# Side-chain swaps in a minibinder against a Rhizobium Imm63 domain protein

The starting design, an 81-residue helical minibinder, lay against strands and loops of an immunity protein 63 (Imm63) domain-containing protein from Rhizobium. All structures and binding effects described here were computed, not measured.

Target sequence: MPKIIDDLVYFLERQVDGKYQIEGEHGLADLGNTVPGFGDRITLTIHNAGISIMEVVGRHFVRHYDEASDSEWIAWFIIVQSIDLPEADDLFDVINEHYRRWVRAHPDE

Starting binder: SPAQAVLDMFENAPDDEISVEAKVAGIKFLRDLVRENPGDPELKSVILGLWEEAKARVERDGDPEMRFVFRQANLFLRNMQ

The predicted pose of the binder on its target:
Amino acid sequence: MPKIIDDLVYFLERQVDGKYQIEGEHGLADLGNTVPGFGDRITLTIHNAGISIMEVVGRHFVRHYDEASDSEWIAWFIIVQSIDLPEADDLFDVINEHYRRWVRAHPDE
Amino acid sequence: SPAQAVLDMFENAPDDEISVEAKVAGIKFLRDLVRENPGDPELKSVILGLWEEAKARVERDGDPEMRFVFRQANLFLRNMQ
Repeated sequence: MPKIIDDLVYFLERQVDGKYQIEGEHGLADLGNTVPGFGDRITLTIHNAGISIMEVVGRHFVRHYDEASDSEWIAWFIIVQSIDLPEADDLFDVINEHYRRWVRAHPDE
Repeated sequence: SPAQAVLDMFENAPDDEISVEAKVAGIKFLRDLVRENPGDPELKSVILGLWEEAKARVERDGDPEMRFVFRQANLFLRNMQ
């Protein structure tokens, strides 16, 4: 019986040269057991200094059988595109303040 | 040029000699230039150089700060087409 691997969500962004960059790999549970939908925004902060905002522009549900390991891979590939929002710095301030408060409340994590 | 100086910083400085805040400030400076000058071929050449440098750094060691730079450079180039 094939082993099933079915809890992975990949975020991919197409580069100007046509190749895909992996922007993230998460377990489904880490995303609250949901897969981002078209038009959803994925916001990443960089060391409390900067922010990247990406928008979901596509979703691929993929089933792949790997003969060598006798396993079946079931994953979501979420296609994202970075966007430039004029309000990004204000959004970063809100997110960063919330993150700082969370870290102080959970110091052993 | 000031844009070239930002590229020179990324190309020449060791990773641990530039703060993440300086990297973000450089990116924000380039962002403002791209917003105001999307058709400037010299600026586009600088951004392409940054894209190439960041791509190489990401492929070499997967540095999260350079992934941020790479995403931004890719975004800038897309906005300059």

Binder helix 4 supplied most of the interface, reaching from the target's Ile46 and His47 across Glu23 and Gln15 to Asp84. Helix 2 set valines against target Ala49 and basic side chains against Asp84 and Asp89, while helix 3 met Val16 and Asp17. Each round altered the parent, the best design up to that point. Swapped residues are always the binder's.

## Round 1

The effect of isoleucine in place of Val24 and leucine in place of Arg35 was predicted to be weaker binding. Ile24 kept the valine's contacts with target Ala49 and Gly50. Uncharged Leu35 gave up the salt bridge to target Asp84, the more plausible cost.

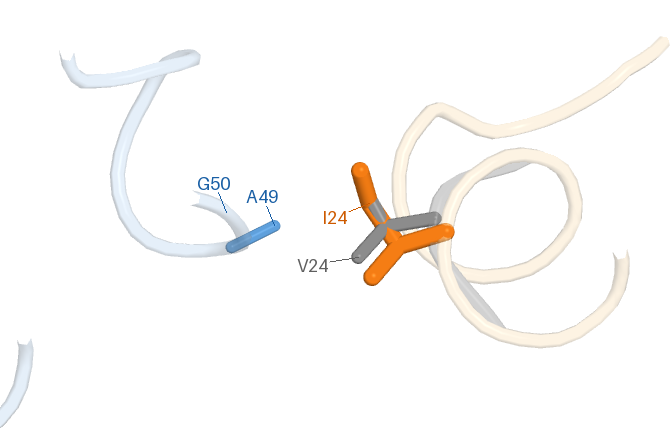
Isoleucine in place of Val24 near Ala49 and Gly50, with the old side chain gray, the new one orange and target residues blue. Throughout, dashed lines are the polar contacts of just the one model drawn; the description keeps to bonds found in a majority of the models.

## Round 2

With glutamate in place of Arg35 and lysine in place of Arg67, the modelled hold on the target was weaker. Glu35 put a repelling charge beside target Asp84, and binder Arg31 switched its salt bridge from Asp89 to Asp84. Position 67 stayed peripheral.

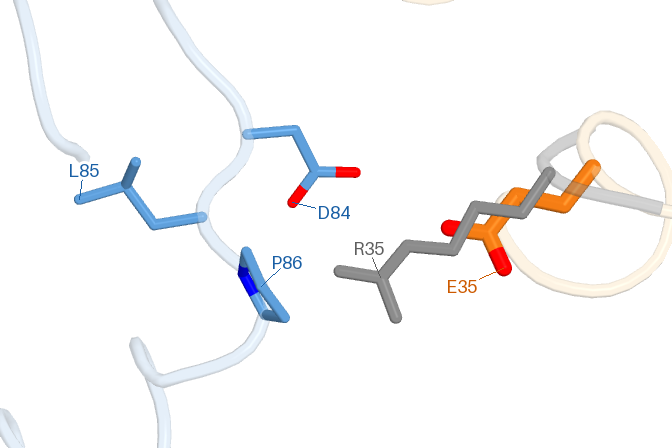
Glutamate in place of Arg35, with target Asp84, Leu85 and Pro86.

## Round 3

Alanine in place of Arg35 and lysine in place of Arg78 gave a predicted verdict of impaired binding. Ala35 no longer reached target Asp84. Arg78 had engaged target Glu13, Gln81 and the Ser82 backbone, whereas lysine only hydrogen-bonded to the Arg14 backbone, suggesting that charge alone could not replace arginine's broad guanidinium group.

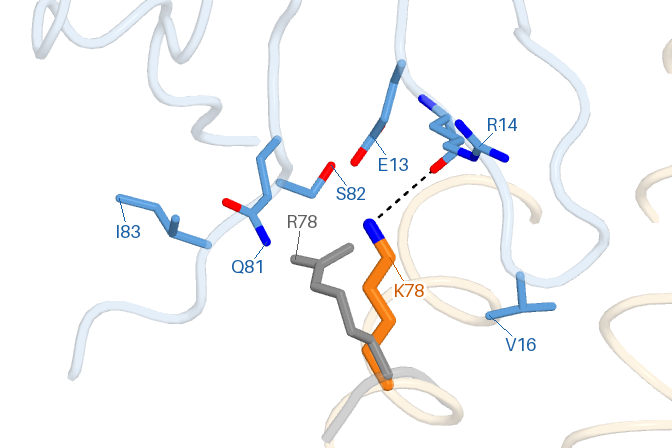
Lysine in place of Arg78, with target Glu13, Arg14, Gln81 and Ser82.

## Round 4

When the binder took on arginine in place of Lys28 and tyrosine in place of Arg78, its predicted engagement was impaired. Arg28 preserved the salt bridge to target Asp89. Tyr78 moved toward target Arg14, Gln15 and Val16, which apparently did not compensate for leaving Glu13 and Ser82.

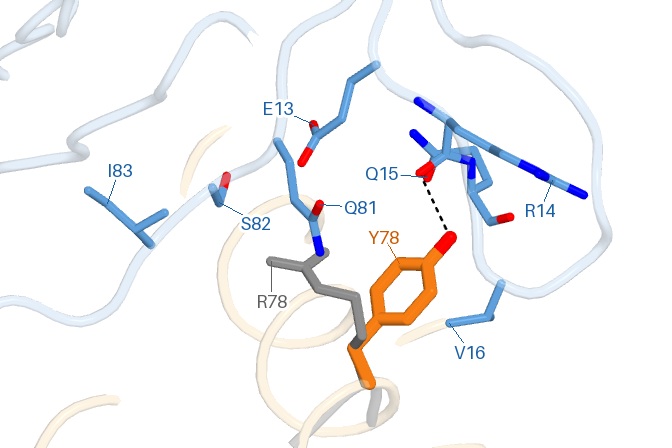
Tyrosine in place of Arg78, with target Glu13 to Val16 and Gln81 to Ile83.

## Round 5

With tyrosine in place of Phe68 and histidine in place of Gln72, the binder was expected to outbind the parent. Tyr68 kept target Ile46 and added Gly50. Gln72 had only grazed target Ile51 and Ser52, but histidine hydrogen-bonded to the Ile51 backbone and to Ser52. Both swaps were carried forward.

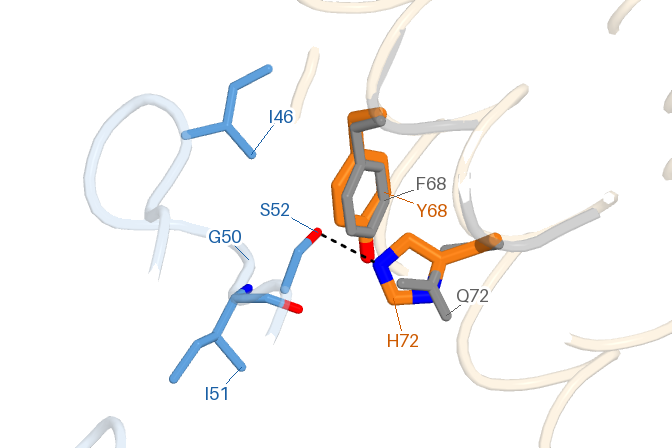
Tyrosine in place of Phe68 and histidine in place of Gln72, with target Ile46, Gly50, Ile51 and Ser52.

## Round 6

The effect of isoleucine in place of Lys28 and phenylalanine in place of Leu77 was predicted to be much weaker binding. The variant could not be placed reliably, so its contacts were unknown. Isoleucine could not replace the salt bridge to target Asp89, and phenylalanine may have crowded target Val16.

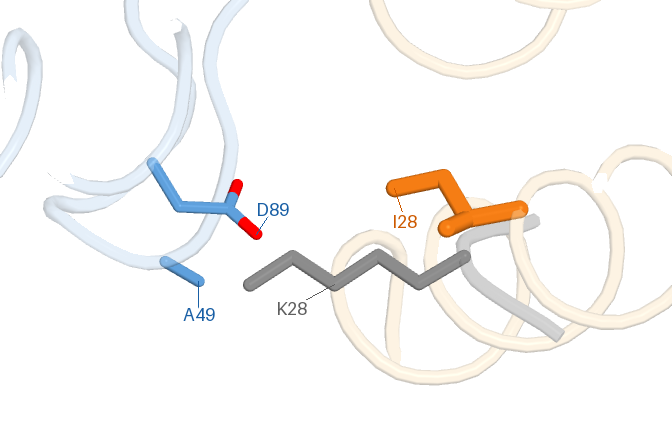
Isoleucine in place of Lys28, overlaid on the parent's pose, with target Ala49 and Asp89.

## Round 7

In the variant with methionine in place of Leu75, the computed hold was stronger. Methionine met the same target residues, Ser82, Ile83 and Asp84, and binder Arg31 gained contact with Asp84. The flexible, unbranched chain may have fitted this surface better. The swap was carried forward.

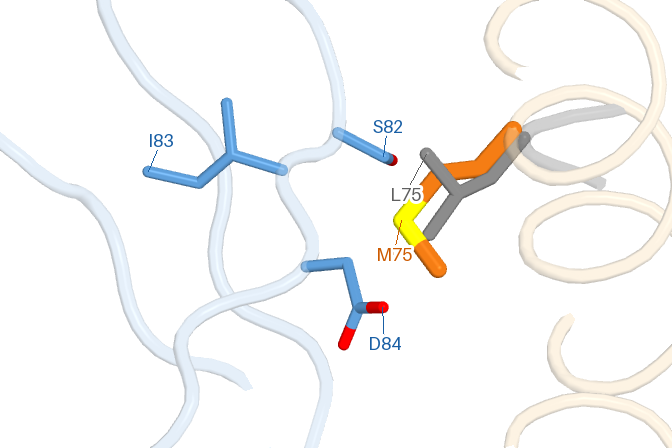
Methionine in place of Leu75, with target Ser82, Ile83 and Asp84.

## Round 8

For phenylalanine in place of both His72 and Met75, the prediction was a greatly impaired binder. Phe72 touched target Ser52 but lacked histidine's hydrogen bonds. Phe75 kept methionine's partners, yet binder Arg31 lost contact with target Asp84 and Arg35 lost a hydrogen bond to the Leu85 backbone, perhaps displaced by the rigid ring.

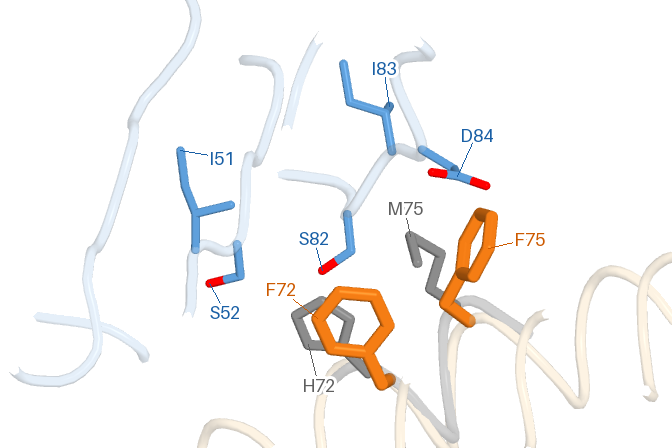
Phenylalanine in place of His72 and Met75, with target Ile51, Ser52 and Ser82 to Asp84.

## Round 9

On taking phenylalanine in place of Val24 and tyrosine in place of Asn74, the binder's predicted engagement fell sharply. Both rings touched more of the target. However, asparagine's hydrogen bonds to target Gln15 and the Val16 backbone disappeared, as did that between binder His72 and target Ser52. The bulk probably disturbed a close polar fit.

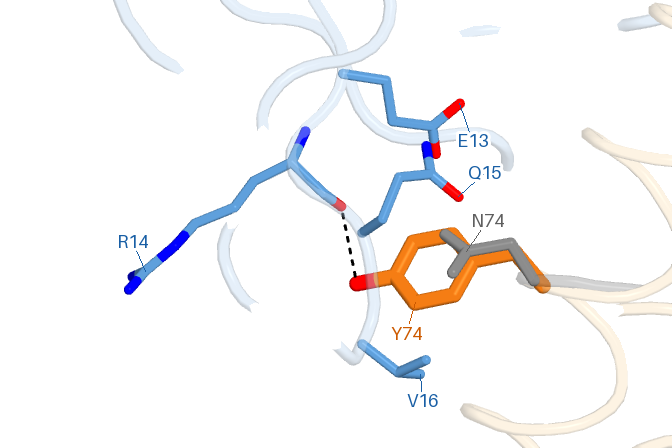
Tyrosine in place of Asn74, with target Glu13 to Val16.

## Round 10

With lysine in place of Arg71 and arginine in place of Met75, the binder was expected to fall far short of the parent. Lys71 retained the salt bridge to target Glu23 but not the hydrogen bond to Ser52. Arg75 paired with target Asp84, possibly competing with binder Arg31 and Arg35, which lost contacts to that loop.

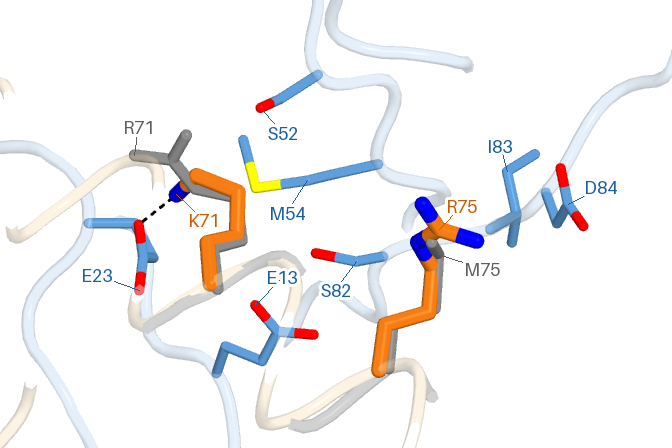
Lysine in place of Arg71 and arginine in place of Met75, with target Glu23, Ser52 and Asp84.

## Round 11

Tyrosine in place of Glu65 left predicted binding neither stronger nor weaker. The ring remained against target Ile46 but lost glutamate's contact and hydrogen bond with His47, which thus seemed dispensable. The parent was retained.

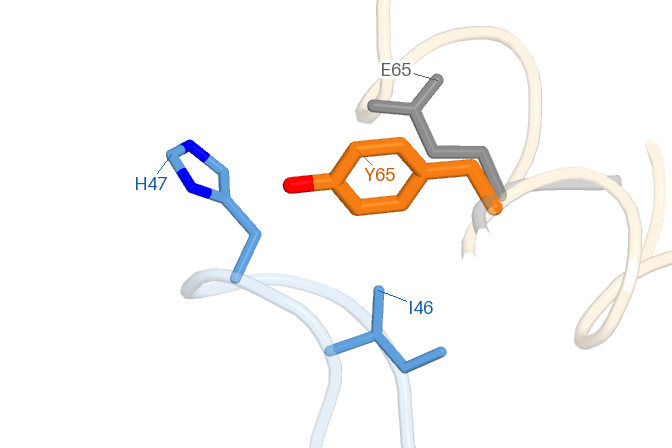
Tyrosine in place of Glu65, with target Ile46 and His47.

## Round 12

With alanine in place of Arg67 and phenylalanine in place of Tyr68, the modelled hold was essentially unchanged. Ala67 lost a hydrogen bond to the target's Ile22 backbone, while Phe68 rested against Ile46, Gly50 and Ile51. Tolerance of this reversion hinted that His72 had mattered more in round 5. Neither swap was kept.

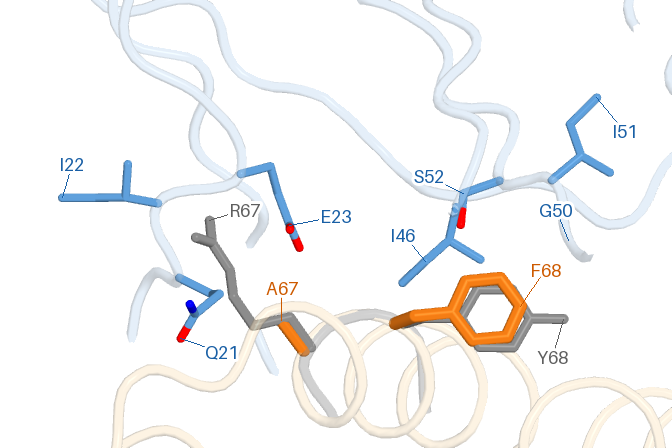
Alanine in place of Arg67 and phenylalanine in place of Tyr68, with target Ile22, Ile46, Gly50 and Ile51.

## Round 13

Glycine in place of Val24 and lysine in place of Arg31 yielded a binder predicted to be impaired. Lys31 preserved arginine's contacts with target Asp84 and Asp89. Glycine, the likelier cause, all but abandoned target Ala49 and Gly50 and also tends to destabilize helices.

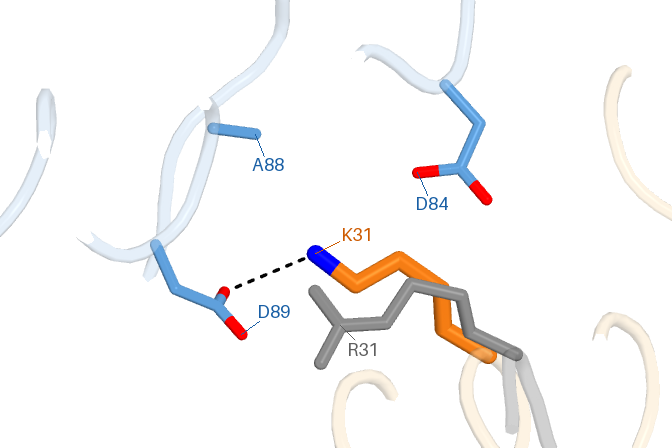
Lysine in place of Arg31, with target Asp84, Ala88 and Asp89.

## Round 14

When the binder took on arginine in place of both Leu33 and Phe70, its predicted engagement was enhanced. Phe70 had lain against target Gln15 and Gln21. Arginine seemed better suited to this polar patch, hydrogen-bonding to Gln21 and the Ile22 backbone and forming a salt bridge with Glu23. Binder Trp51 gained target Gln15, while Lys55 lost Asp17. Position 33 made no lasting contact before or after. Both swaps were carried forward.

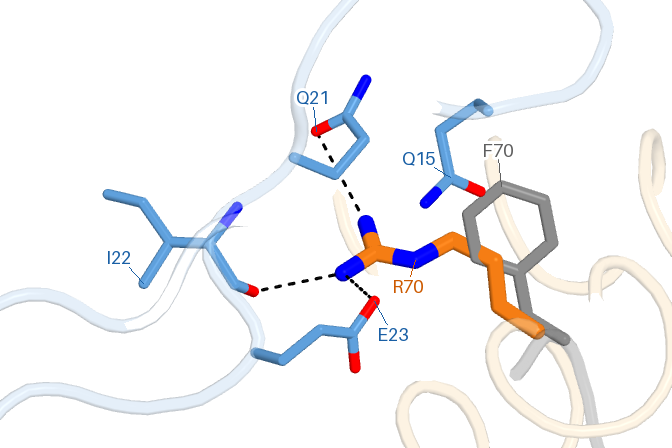
Arginine in place of Phe70, with target Gln15, Gln21, Ile22 and Glu23.

## Round 15

With arginine in place of Glu65 and tyrosine in place of Arg71, the binder was expected to underperform the parent. Arg65 left target Ile46 and His47. Tyr71 covered similar ground to arginine and hydrogen-bonded to the target's Ile53 backbone, but forfeited the Glu23 salt bridge and Ser52 hydrogen bond, probably the greater loss.

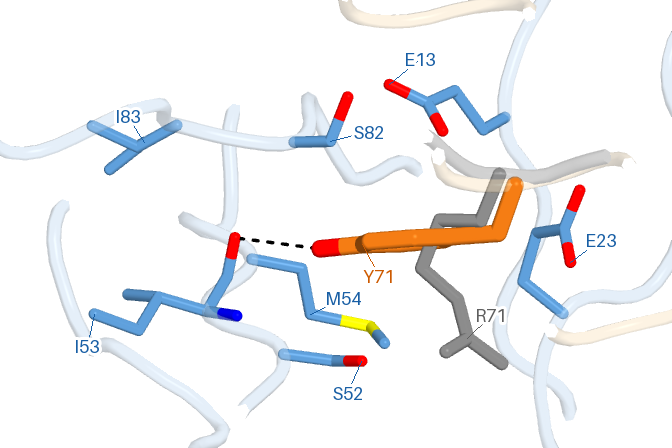
Tyrosine in place of Arg71, with target Glu23, Ser52, Ile53 and Met54.

## Round 16

The predicted effect of aspartate in place of Glu59 was negligible. This helix 3 glutamate had only brushed target Gln21, so shortening it removed little. The parent was retained.

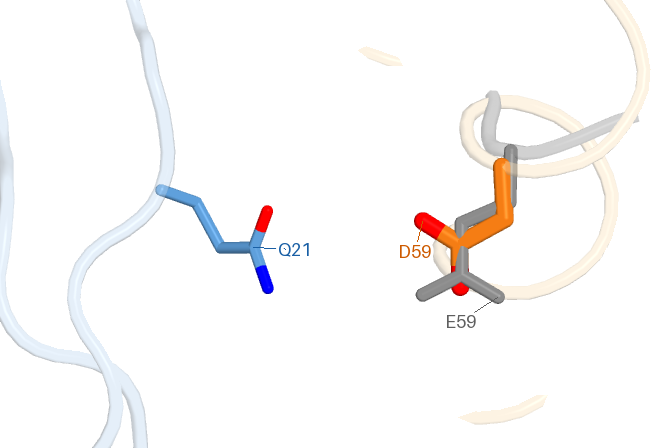
Aspartate in place of Glu59, with target Gln21.

## Round 17

With leucine in place of Pro64 and proline in place of Arg67, the computed hold was about the same. Marginal contact with target Ile46 vanished, and Pro67 scarcely reached Glu23. Binder Arg70 and Arg71 lost some hydrogen bonds, perhaps offset by Lys55 regaining target Asp17. Neither swap was kept.

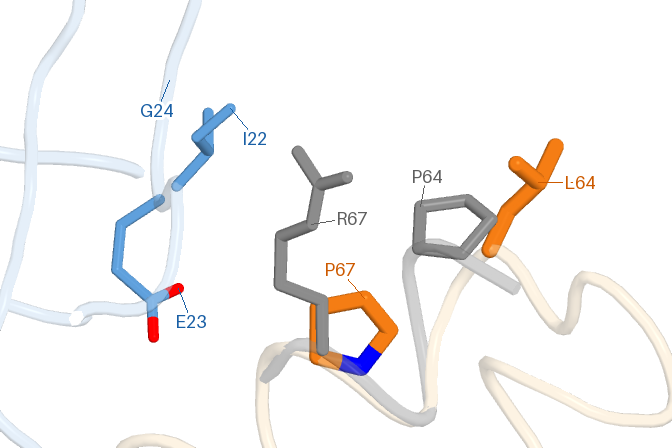
Leucine in place of Pro64 and proline in place of Arg67, with target Ile22, Glu23 and Gly24.

## Round 18

For arginine in place of Lys28 and valine in place of Leu77, the predicted verdict was an equivalent binder. The salt bridge to target Asp89 and the nonpolar contact with Val16 both survived these conservative swaps. The parent was retained.

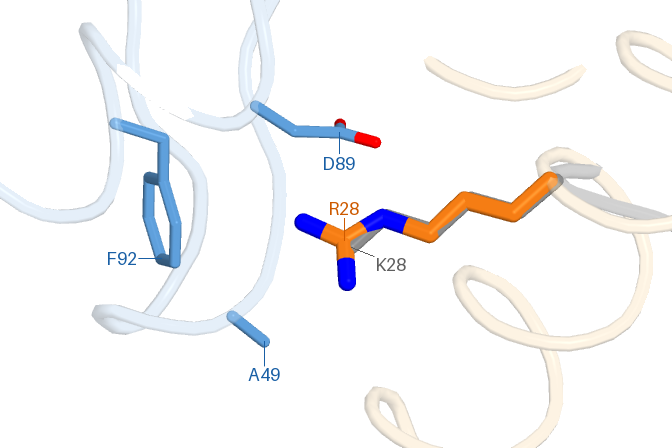
Arginine in place of Lys28, with target Ala49, Asp89 and Phe92.

## Round 19

On taking asparagine in place of Arg71 and glutamine in place of Arg78, the binder's predicted engagement was impaired. Asn71 hydrogen-bonded to target Gln15 and Glu23 but left Ser52 and Met54, and Gln78 only skimmed Arg14 and Gln81. These shorter, neutral side chains could not maintain the salt bridges to Glu23 and Glu13.

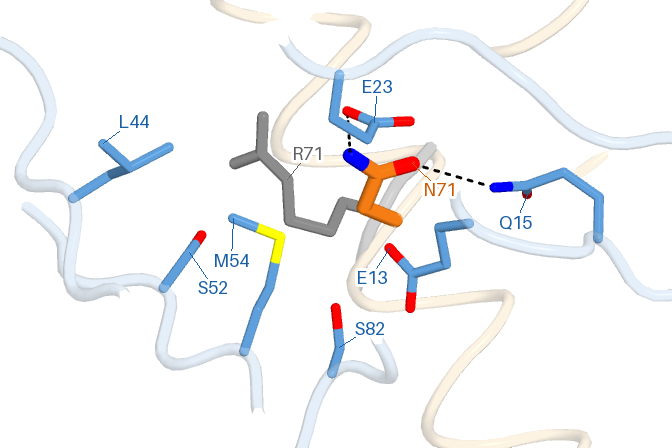
Asparagine in place of Arg71, with target Gln15, Glu23, Ser52 and Met54.

## The best design and what the target favors

The round 14 design was the best overall, combining Arg33, Tyr68, Arg70, His72 and Met75. It had a confidently modelled interface and was predicted to bind far better than the starting design.

Final binder: SPAQAVLDMFENAPDDEISVEAKVAGIKFLRDRVRENPGDPELKSVILGLWEEAKARVERDGDPEMRYVRRHANMFLRNMQ

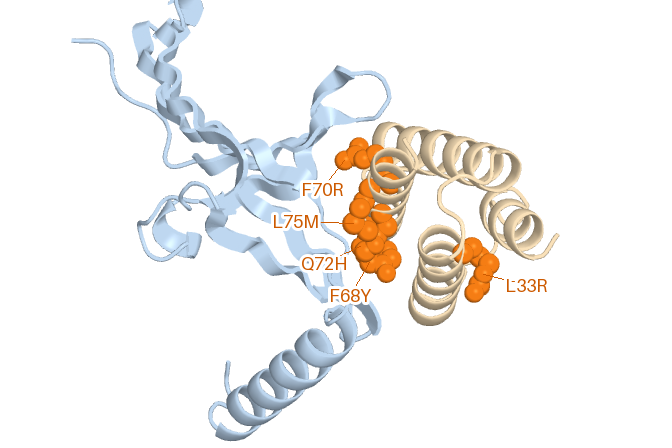
The final complex, with the target pale blue, the binder pale orange and side chains that differ from the start as orange spheres.

The predictions favored positive charge facing the target's acidic residues: binder Arg70 and Arg71 at Glu23, Arg78 at Glu13, Arg35 at Asp84, and lysine or arginine at position 28 alongside Arg31 at Asp89. They also favored compact hydrogen-bonding side chains, with His72 at the target's Ile51 backbone and Ser52, and Asn74 along Arg14 to Val16.

Nonpolar contacts appeared to depend on fit: binder Met75 against target Ser82 to Asp84, Val24 against Ala49 and Gly50, leucine or valine at 77 beside Val16, and an aromatic ring at 68 over Ile46. Binder positions 59, 64, 65 and 67 tolerated some variation.

Most swaps came in pairs, leaving individual contributions uncertain. Within that limit, the predictions argued against replacing the binder's Arg35, Arg71 or Arg78, removing the charge at 28, putting glycine at 24 or arginine at 75, and introducing bulky aromatic rings at 24, 72, 74, 75 or 77.